The target is the addiction module toxin RelE from Pseudomonadota, or possibly one domain of it.

Target sequence: MPLPNGVCRLKLKWTRRALQQLKEAQEYISKDNPAAANDVAKHIAEATHLLLTQSQLGRTGRVKGTREWVVNKTPYLLAYTVENNTLQILSVIHSKQNWPRSL

Starting antibody Fv, numbered sequentially along VH and VL: VH: QVQLQQSGGGSVKPGGSLKLSCSASGFTVSNYDMSWVRQTPEKRLEWVASMDTNGETYYPDTVKGRFTISRDTVKNIVYLQMSSLRSEDTAMYYCVRDHPPDVYWGQGTTVTVSS VL: DVLLTQTPLSLPVSLGEQASISCRSSQSVLSFLLSKFLEWYLQKPGQSPKLLIYKISERFSGVPDRFSGSGSGTDFTLKISRVEAEDLGIYYCFQEFNDRWTFGGGTKLEIK

Here is the predicted structure of the unmutated complex.
Amino acid sequence: MPLPNGVCRLKLKWTRRALQQLKEAQEYISKDNPAAANDVAKHIAEATHLLLTQSQLGRTGRVKGTREWVVNKTPYLLAYTVENNTLQILSVIHSKQNWPRSL
Amino acid sequence: QVQLQQSGGGSVKPGGSLKLSCSASGFTVSNYDMSWVRQTPEKRLEWVASMDTNGETYYPDTVKGRFTISRDTVKNIVYLQMSSLRSEDTAMYYCVRDHPPDVYWGQGTTVTVSS
Amino acid sequence: DVLLTQTPLSLPVSLGEQASISCRSSQSVLSFLLSKFLEWYLQKPGQSPKLLIYKISERFSGVPDRFSGSGSGTDFTLKISRVEAEDLGIYYCFQEFNDRWTFGGGTKLEIK
């Protein structure tokens, strides 16, 4: 949403890759522990809402032009960009998995 | 006093084209997300197009490739260009300025697609 | 691929009765991402839809406190504690996700 006179609201978008990664993470965890899968989803949602208001909290990402945020109480991180008043989630990555070549 | 004044509706045969207009006053169209929503004769609401403040456009699969949202920032008008029209496109079309809590709907314009 | 299923499709009531309308989202895996944006609209006869409730439970300016929204996850409810004649019309639930808009099928509130 644009800023009339100084109130900033970023638009939230997810790439297809990020949505697929989220789905895969949810399914992987849910196989053994459905309650834990729900908790991870909640923490990811909380992280995205925090980043909508404080997008600079993430560290400079490994891919040029991106930022990264470790999702509290989970082994996941969000790779994202902030461009054109849009916070875009590029990837949902488990911290111990191979880093993707592109986001 | 935000106002959305719509025009350009009417009757066309299947396969035809129509361009809807939504003239905005009280705000600048490029500063807001703008959308088109249609209401079928069965009173279902169906989203058909959006344009965000960056000019990026979004469509459901049912109209993608047939409908195009555009804007004229000088005249402060949002358009919906519809082509390859089908009978199921018959509806009341609304122009909408998004986002909550400041959501505004135009008065609607009727599009009828029939032989 | 998000669907919002409203029940009932028609809700006849007497004035002064409580009315309750349900909205269920089909997107169970991602429902936590969507639930903050659930809205309710009322379309009175001859009018365009008007915002009633946003963010699940927040009443839009000028909406009487007899309207209340609740819910989480995939299940949401709109309640009207005492129906008045001005409340008649069609109610729609709504969510936006990733720039895609989804409306429920509508619930017509009408007098018995």

All structures and outcomes here come from computed predictions, not measurements.

## Design 1

Does replacing VH Asp33 to Asn and VL Asn98 to Asp leave predicted binding intact? No, it impairs it. VH Asp33 forms a salt bridge with target Lys11, and VL Asn98 packs against target Trp14 and hydrogen-bonds to its backbone. The variant has no reliable pose, and neither replacement can be blamed alone. The starting sequence remains the working design.

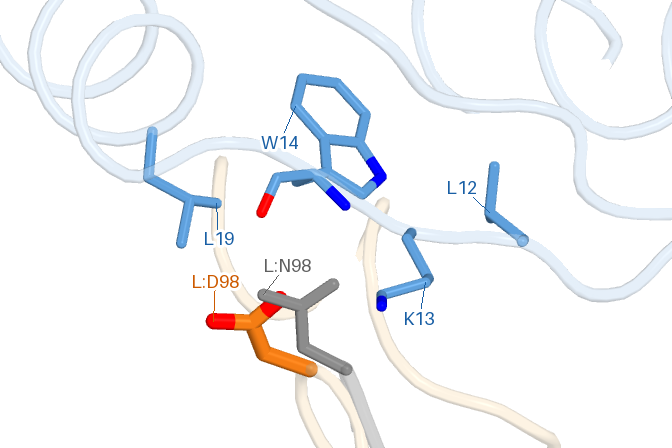
VL Asn98 to Asp overlaid on the earlier pose near target Lys13 and Trp14, with the old side chain gray, the new one orange and target residues blue. These views use one predicted model apiece and draw its polar contacts as dashes; the text counts only contacts that most of the models share.

## Design 2

With VL Phe32 to Glu and VL Leu33 to Tyr, is predicted binding tightened or loosened? Loosened, by the look of it. VL Phe32 lies against target Asn38, Ala41 and Lys42, and VL Leu33 against target Trp14 and Ala45. A charge and a bulkier ring may suit these surfaces poorly, but the variant cannot be placed with confidence. Both are dropped.

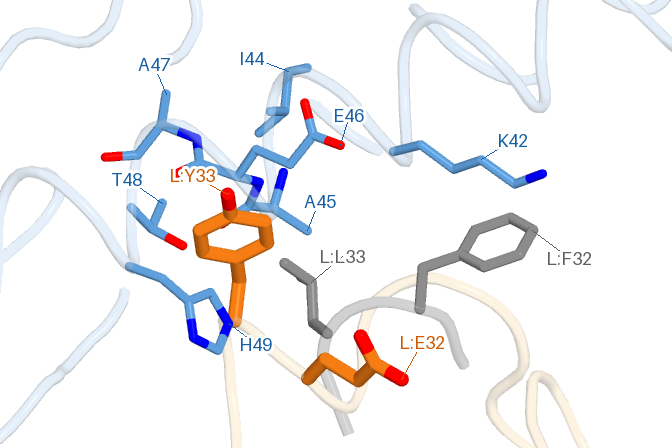
VL Phe32 to Glu and Leu33 to Tyr overlaid on the earlier pose near target Lys42, Ala45 and His49.

## Design 3

Is the VL Phe32 to Gly variant predicted to bind more tightly than the working design? No, more weakly, and no dependable pose emerges. Glycine has no side chain to cover target Asn38, Ala41 and Lys42, and it may also make the loop floppier. Phenylalanine stays.

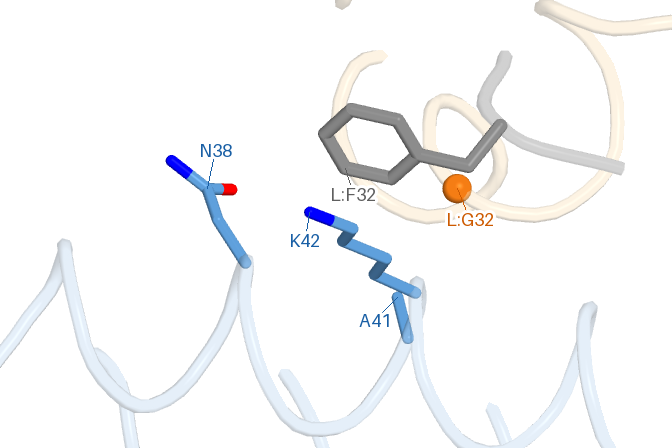
VL Phe32 to Gly beside target Asn38, Ala41 and Lys42.

## Design 4

Is it true that VL Phe32 to His would leave binding unaffected? No, predicted binding rises. Where phenylalanine only packs against the target helix, histidine keeps the contact with target Ala41 and adds a hydrogen bond to target Asn38. A ring with polar atoms plausibly suits this partly polar patch. This becomes the working design.

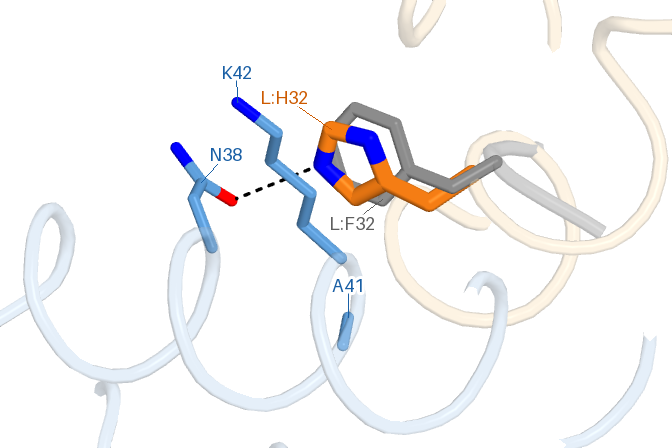
VL Phe32 to His beside target Asn38, Ala41 and Lys42.

## Design 5

Does VH Asp33 to Asn leave predicted binding better or worse? Much worse. The aspartate pairs with target Lys11, whereas the asparagine variant yields no trustworthy pose. The two side chains are almost the same shape, so the negative charge is probably what matters. Aspartate is retained.

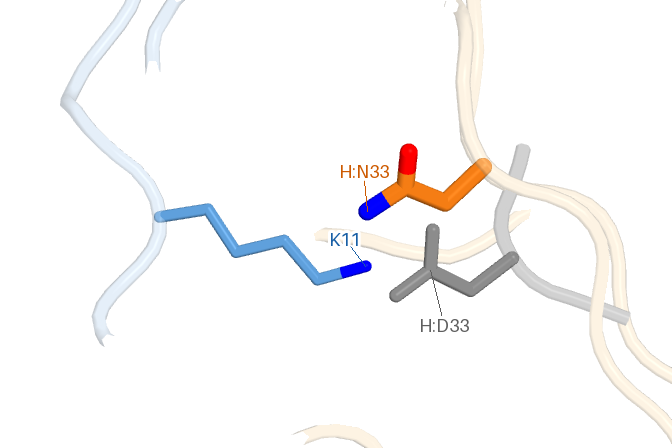
VH Asp33 to Asn beside target Lys11.

## Design 6

With VL Lys36 to Met and VL Trp101 to Leu, does the binder become less sticky? No, it is predicted to become stickier. VL Met36 rests against target His49 as the lysine does, but without a charge to accommodate. Neither residue at VL 101 makes steady contact.

The pose shifts: VH Asp52 trades its salt bridge from target Lys11 to Lys13, while VH Asp98 gains a salt bridge and a backbone hydrogen bond to Lys11. Either replacement could be responsible, and both enter the working design.

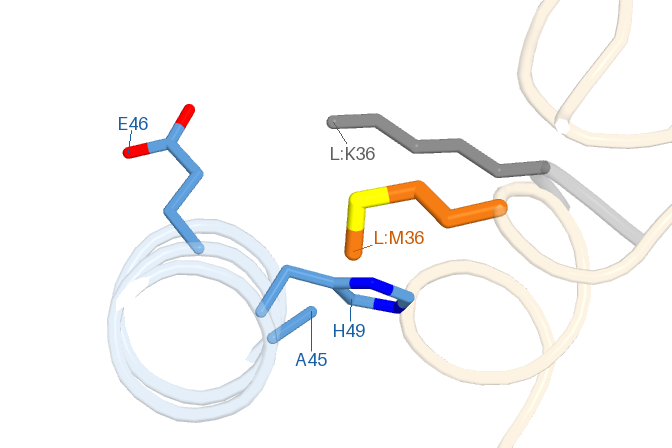
VL Lys36 to Met beside target Ala45, Glu46 and His49.

## Design 7

Does replacing VL His32 to Phe and VL Met36 to Gly leave predicted binding intact? No, it suffers. Phenylalanine still covers target Ala41 and Lys42 but loses the hydrogen bond to Asn38, and glycine hardly reaches target His49. VL Val29 gains contact with target Leu22, but VH Asp98 lets go of target Lys11, and VL Leu33 of target Thr48. The cost cannot be split between the replacements, and neither is kept.

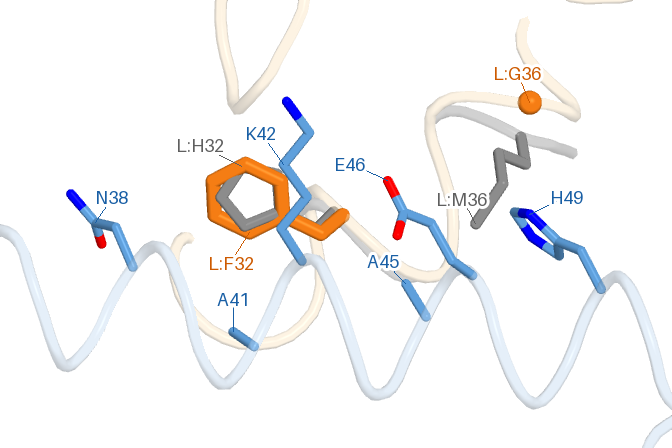
VL His32 to Phe and Met36 to Gly near target Asn38, Ala41, Lys42 and His49.

## Design 8

With VH Tyr58 to Gly and VL Asp99 to Phe, is predicted binding tightened or loosened? Loosened, it seems. VL Asp99 forms salt bridges with target Lys11 and Lys13, while phenylalanine merely grazes Lys11. VH Tyr58 has only a faint contact with Lys13 to lose, so the missing charge is the likelier cause, though it is not tested alone. New packing between VL Leu30 and target Leu22 does not compensate, and the pair is discarded.

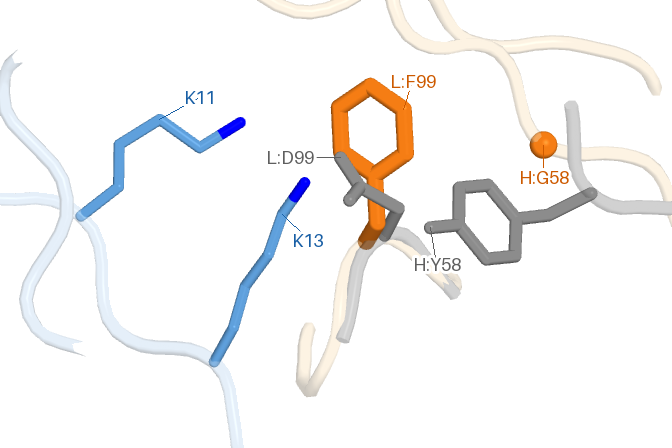
VL Asp99 to Phe and VH Tyr58 to Gly near target Lys11 and Lys13.

## Design 9

Is the VL His32 to Gln variant expected to bind more tightly than the working design? No, more weakly. Histidine hydrogen-bonds to target Asn38 and packs along Asn38, Ala41 and Lys42. Glutamine only brushes Asn38, and neighboring VL Leu33 loses target Thr48. Polarity without a ring appears insufficient, so histidine stays.

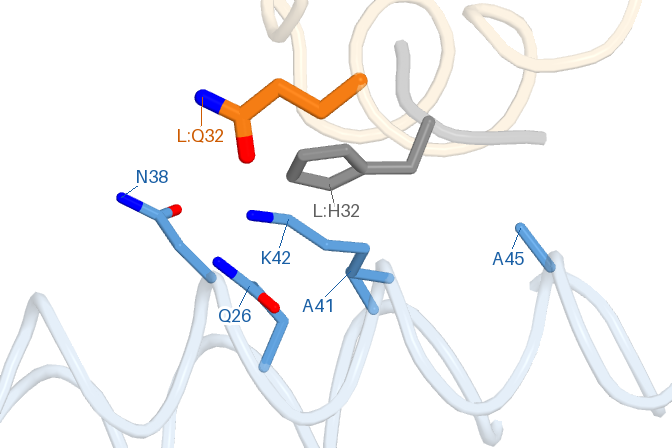
VL His32 to Gln near target Asn38, Ala41 and Lys42.

## Design 10

Is it true that VL Asn98 to Asp would leave binding unaffected? No, predicted binding drops sharply, with no credible pose. Asparagine hydrogen-bonds to the backbone of target Trp14. Aspartate cannot donate such a bond and would bring a charge close to backbone carbonyls, which may explain the loss. Asparagine is kept.

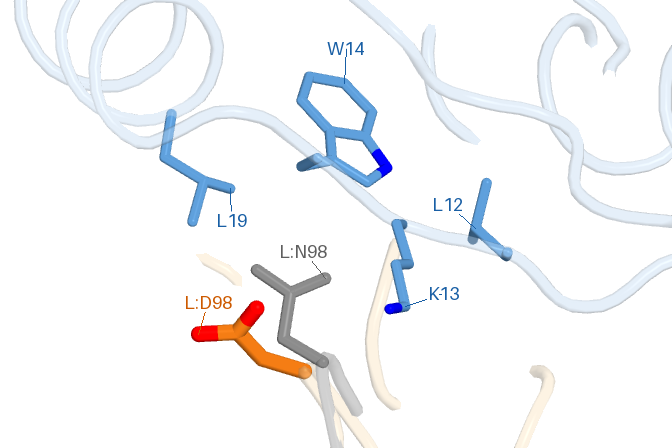
VL Asn98 to Asp near target Leu12, Lys13, Trp14 and Leu19.

## Design 11

Does VL Phe37 to Leu leave predicted binding better or worse? Better. Phenylalanine touches target Leu12, His49 and Leu52, while leucine keeps only Leu12. The contacts do not explain the gain, although a smaller side chain might relieve crowding. Leucine joins the working design.

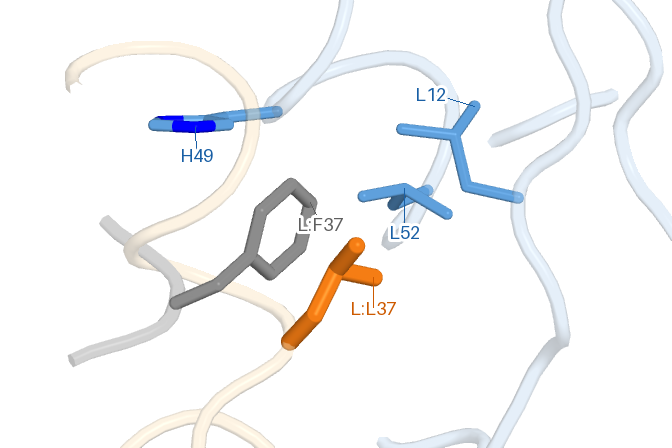
VL Phe37 to Leu near target Leu12, His49 and Leu52.

## Design 12

With VL His32 to Phe and VL Leu33 to Ile, does the binder become less sticky? No, stickier, according to the prediction. In the working design, VL His32 by now hydrogen-bonds through its backbone to target His49. The pose shifts, VL Ile33 takes over that bond, and VL Phe32 settles on target Ala41 and Lys42. Isoleucine keeps leucine's packing on target Trp14 and Ala45, but not Thr48.

VH Asn54 gains packing and a hydrogen bond with target Asn84, and VH Pro100 a backbone bond with target Arg9. Lost are the VH Asp33 salt bridge to target Lys13, the VH Asp98 backbone bond to target Lys11 and the VL Phe97 contact with target Leu19. The pair shares the credit and is carried forward.

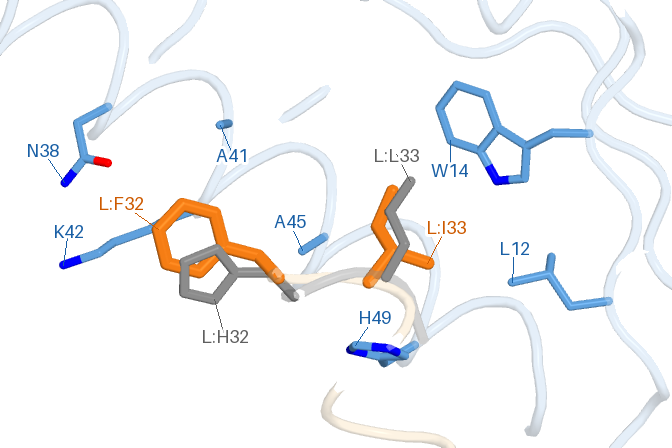
VL His32 to Phe and Leu33 to Ile near target Trp14, Ala41, Lys42, Ala45 and His49.

## Design 13

Does VL Ile33 to Leu leave predicted binding intact? No, it weakens it. Leucine adds contacts with target Leu12 and Thr48 but gives up the backbone bond to target His49. VH Asn54 also loses its packing on target Asn84, and VH Pro100 its bond to target Arg9. This isolates a benefit of isoleucine alongside VL Phe32, perhaps because branching near the backbone positions the loop. Isoleucine stays.

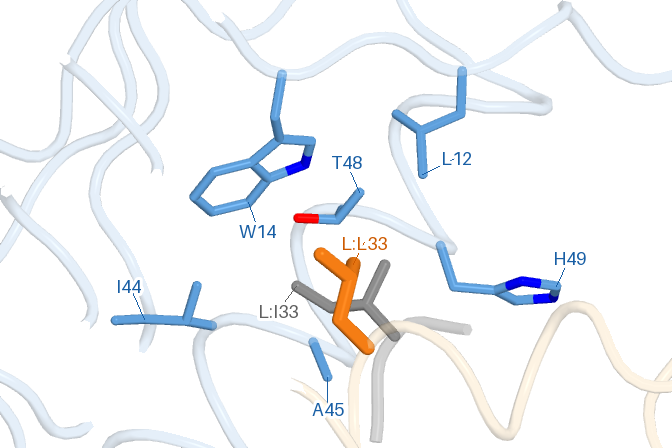
VL Ile33 to Leu near target Leu12, Trp14, Ala45, Thr48 and His49.

## Design 14

With VH Pro100 to Gly, is predicted binding tightened or loosened? Loosened, apparently. Proline packs against target Arg9 and Lys11 and makes a backbone bond with Arg9, whereas glycine retains only a hydrogen bond to Arg9. The pose moves: VH Asp98 switches from target Lys11 to Arg9, and VH His99 picks up target Lys11 and Asn84 as VH Asn54 loses Asn84. Proline probably supplies both surface and loop stiffness, and it remains.

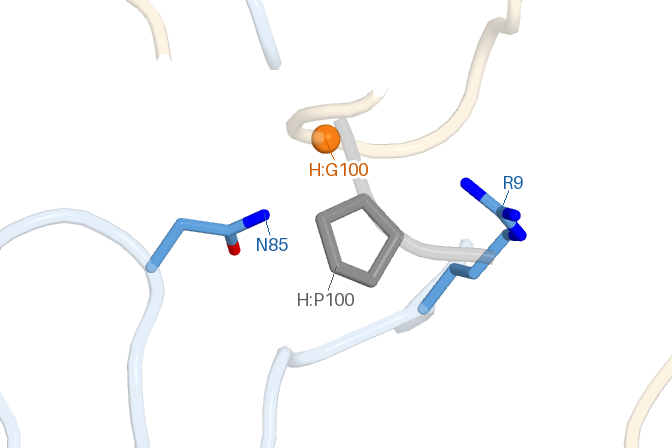
VH Pro100 to Gly near target Arg9 and Asn85, with the old binder overlaid on the new pose.

## Design 15

Is the variant with VH Asn54 to Thr and VL Leu30 to Ala predicted to bind more tightly than the working design? No, binding is essentially unchanged. Threonine still packs against target Asn84 but drops the hydrogen bond. VL Leu30 meets target Trp14, Leu19 and Leu22, while alanine just skims Leu19. The contacts do not show why these losses are tolerated, and neither replacement is adopted.

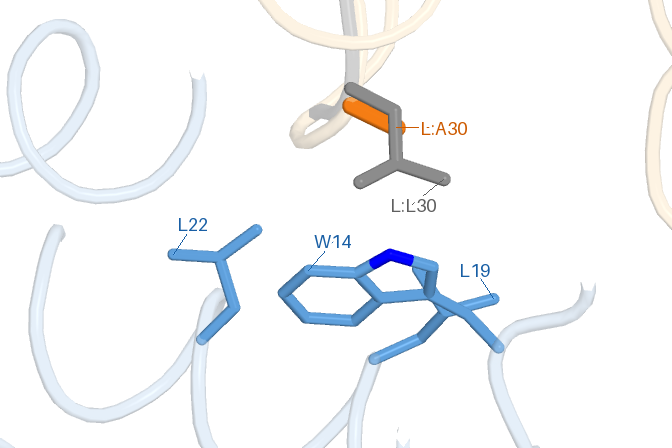
VL Leu30 to Ala near target Trp14, Leu19 and Leu22.

## The resulting binder

Design 12 is the best overall, with a confidently modelled interface and far better predicted binding than the start. It carries VL Leu33 to Ile, Lys36 to Met, Phe37 to Leu and Trp101 to Leu, with VL 32 back at phenylalanine and VH unchanged.

Final sequence: VH: QVQLQQSGGGSVKPGGSLKLSCSASGFTVSNYDMSWVRQTPEKRLEWVASMDTNGETYYPDTVKGRFTISRDTVKNIVYLQMSSLRSEDTAMYYCVRDHPPDVYWGQGTTVTVSS VL: DVLLTQTPLSLPVSLGEQASISCRSSQSVLSFILSMLLEWYLQKPGQSPKLLIYKISERFSGVPDRFSGSGSGTDFTLKISRVEAEDLGIYYCFQEFNDRLTFGGGTKLEIK

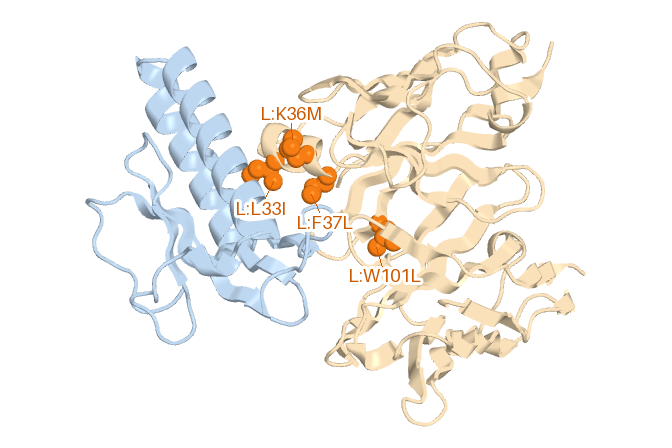
The final complex, with the target pale blue, the binder pale orange and side chains that differ from the start as orange spheres.

## What this target wants

Along the target's basic stretch, the predictions favor acidic partners. VH Asp33, VH Asp98 and VL Glu96 pair with target Lys11, VL Asp99 with target Lys13, and VL Glu39 with target Arg9, though only VH Asp33 is tested alone. Beside these, they favor a neutral hydrogen-bond donor, VL Asn98, at the backbone of target Trp14, and rigid VH Pro100 against target Arg9 and Lys11.

On the helical face, they favor a ring at VL 32 over target Ala41 and Lys42, with histidine or phenylalanine preferred according to the surrounding sequence. With phenylalanine there, isoleucine beats leucine at VL 33 against target Trp14 and Ala45. Leucine is favored over phenylalanine at VL 37, and methionine at VL 36 fits against target His49, although its benefit is not separated from that of VL Leu101.

The predictions argue most strongly against neutralizing VH Asp33 or putting an acid at VL 98. They also disfavor glycine or glutamine at VL 32 and glycine at VH 100. More contacts alone do not make a design better here.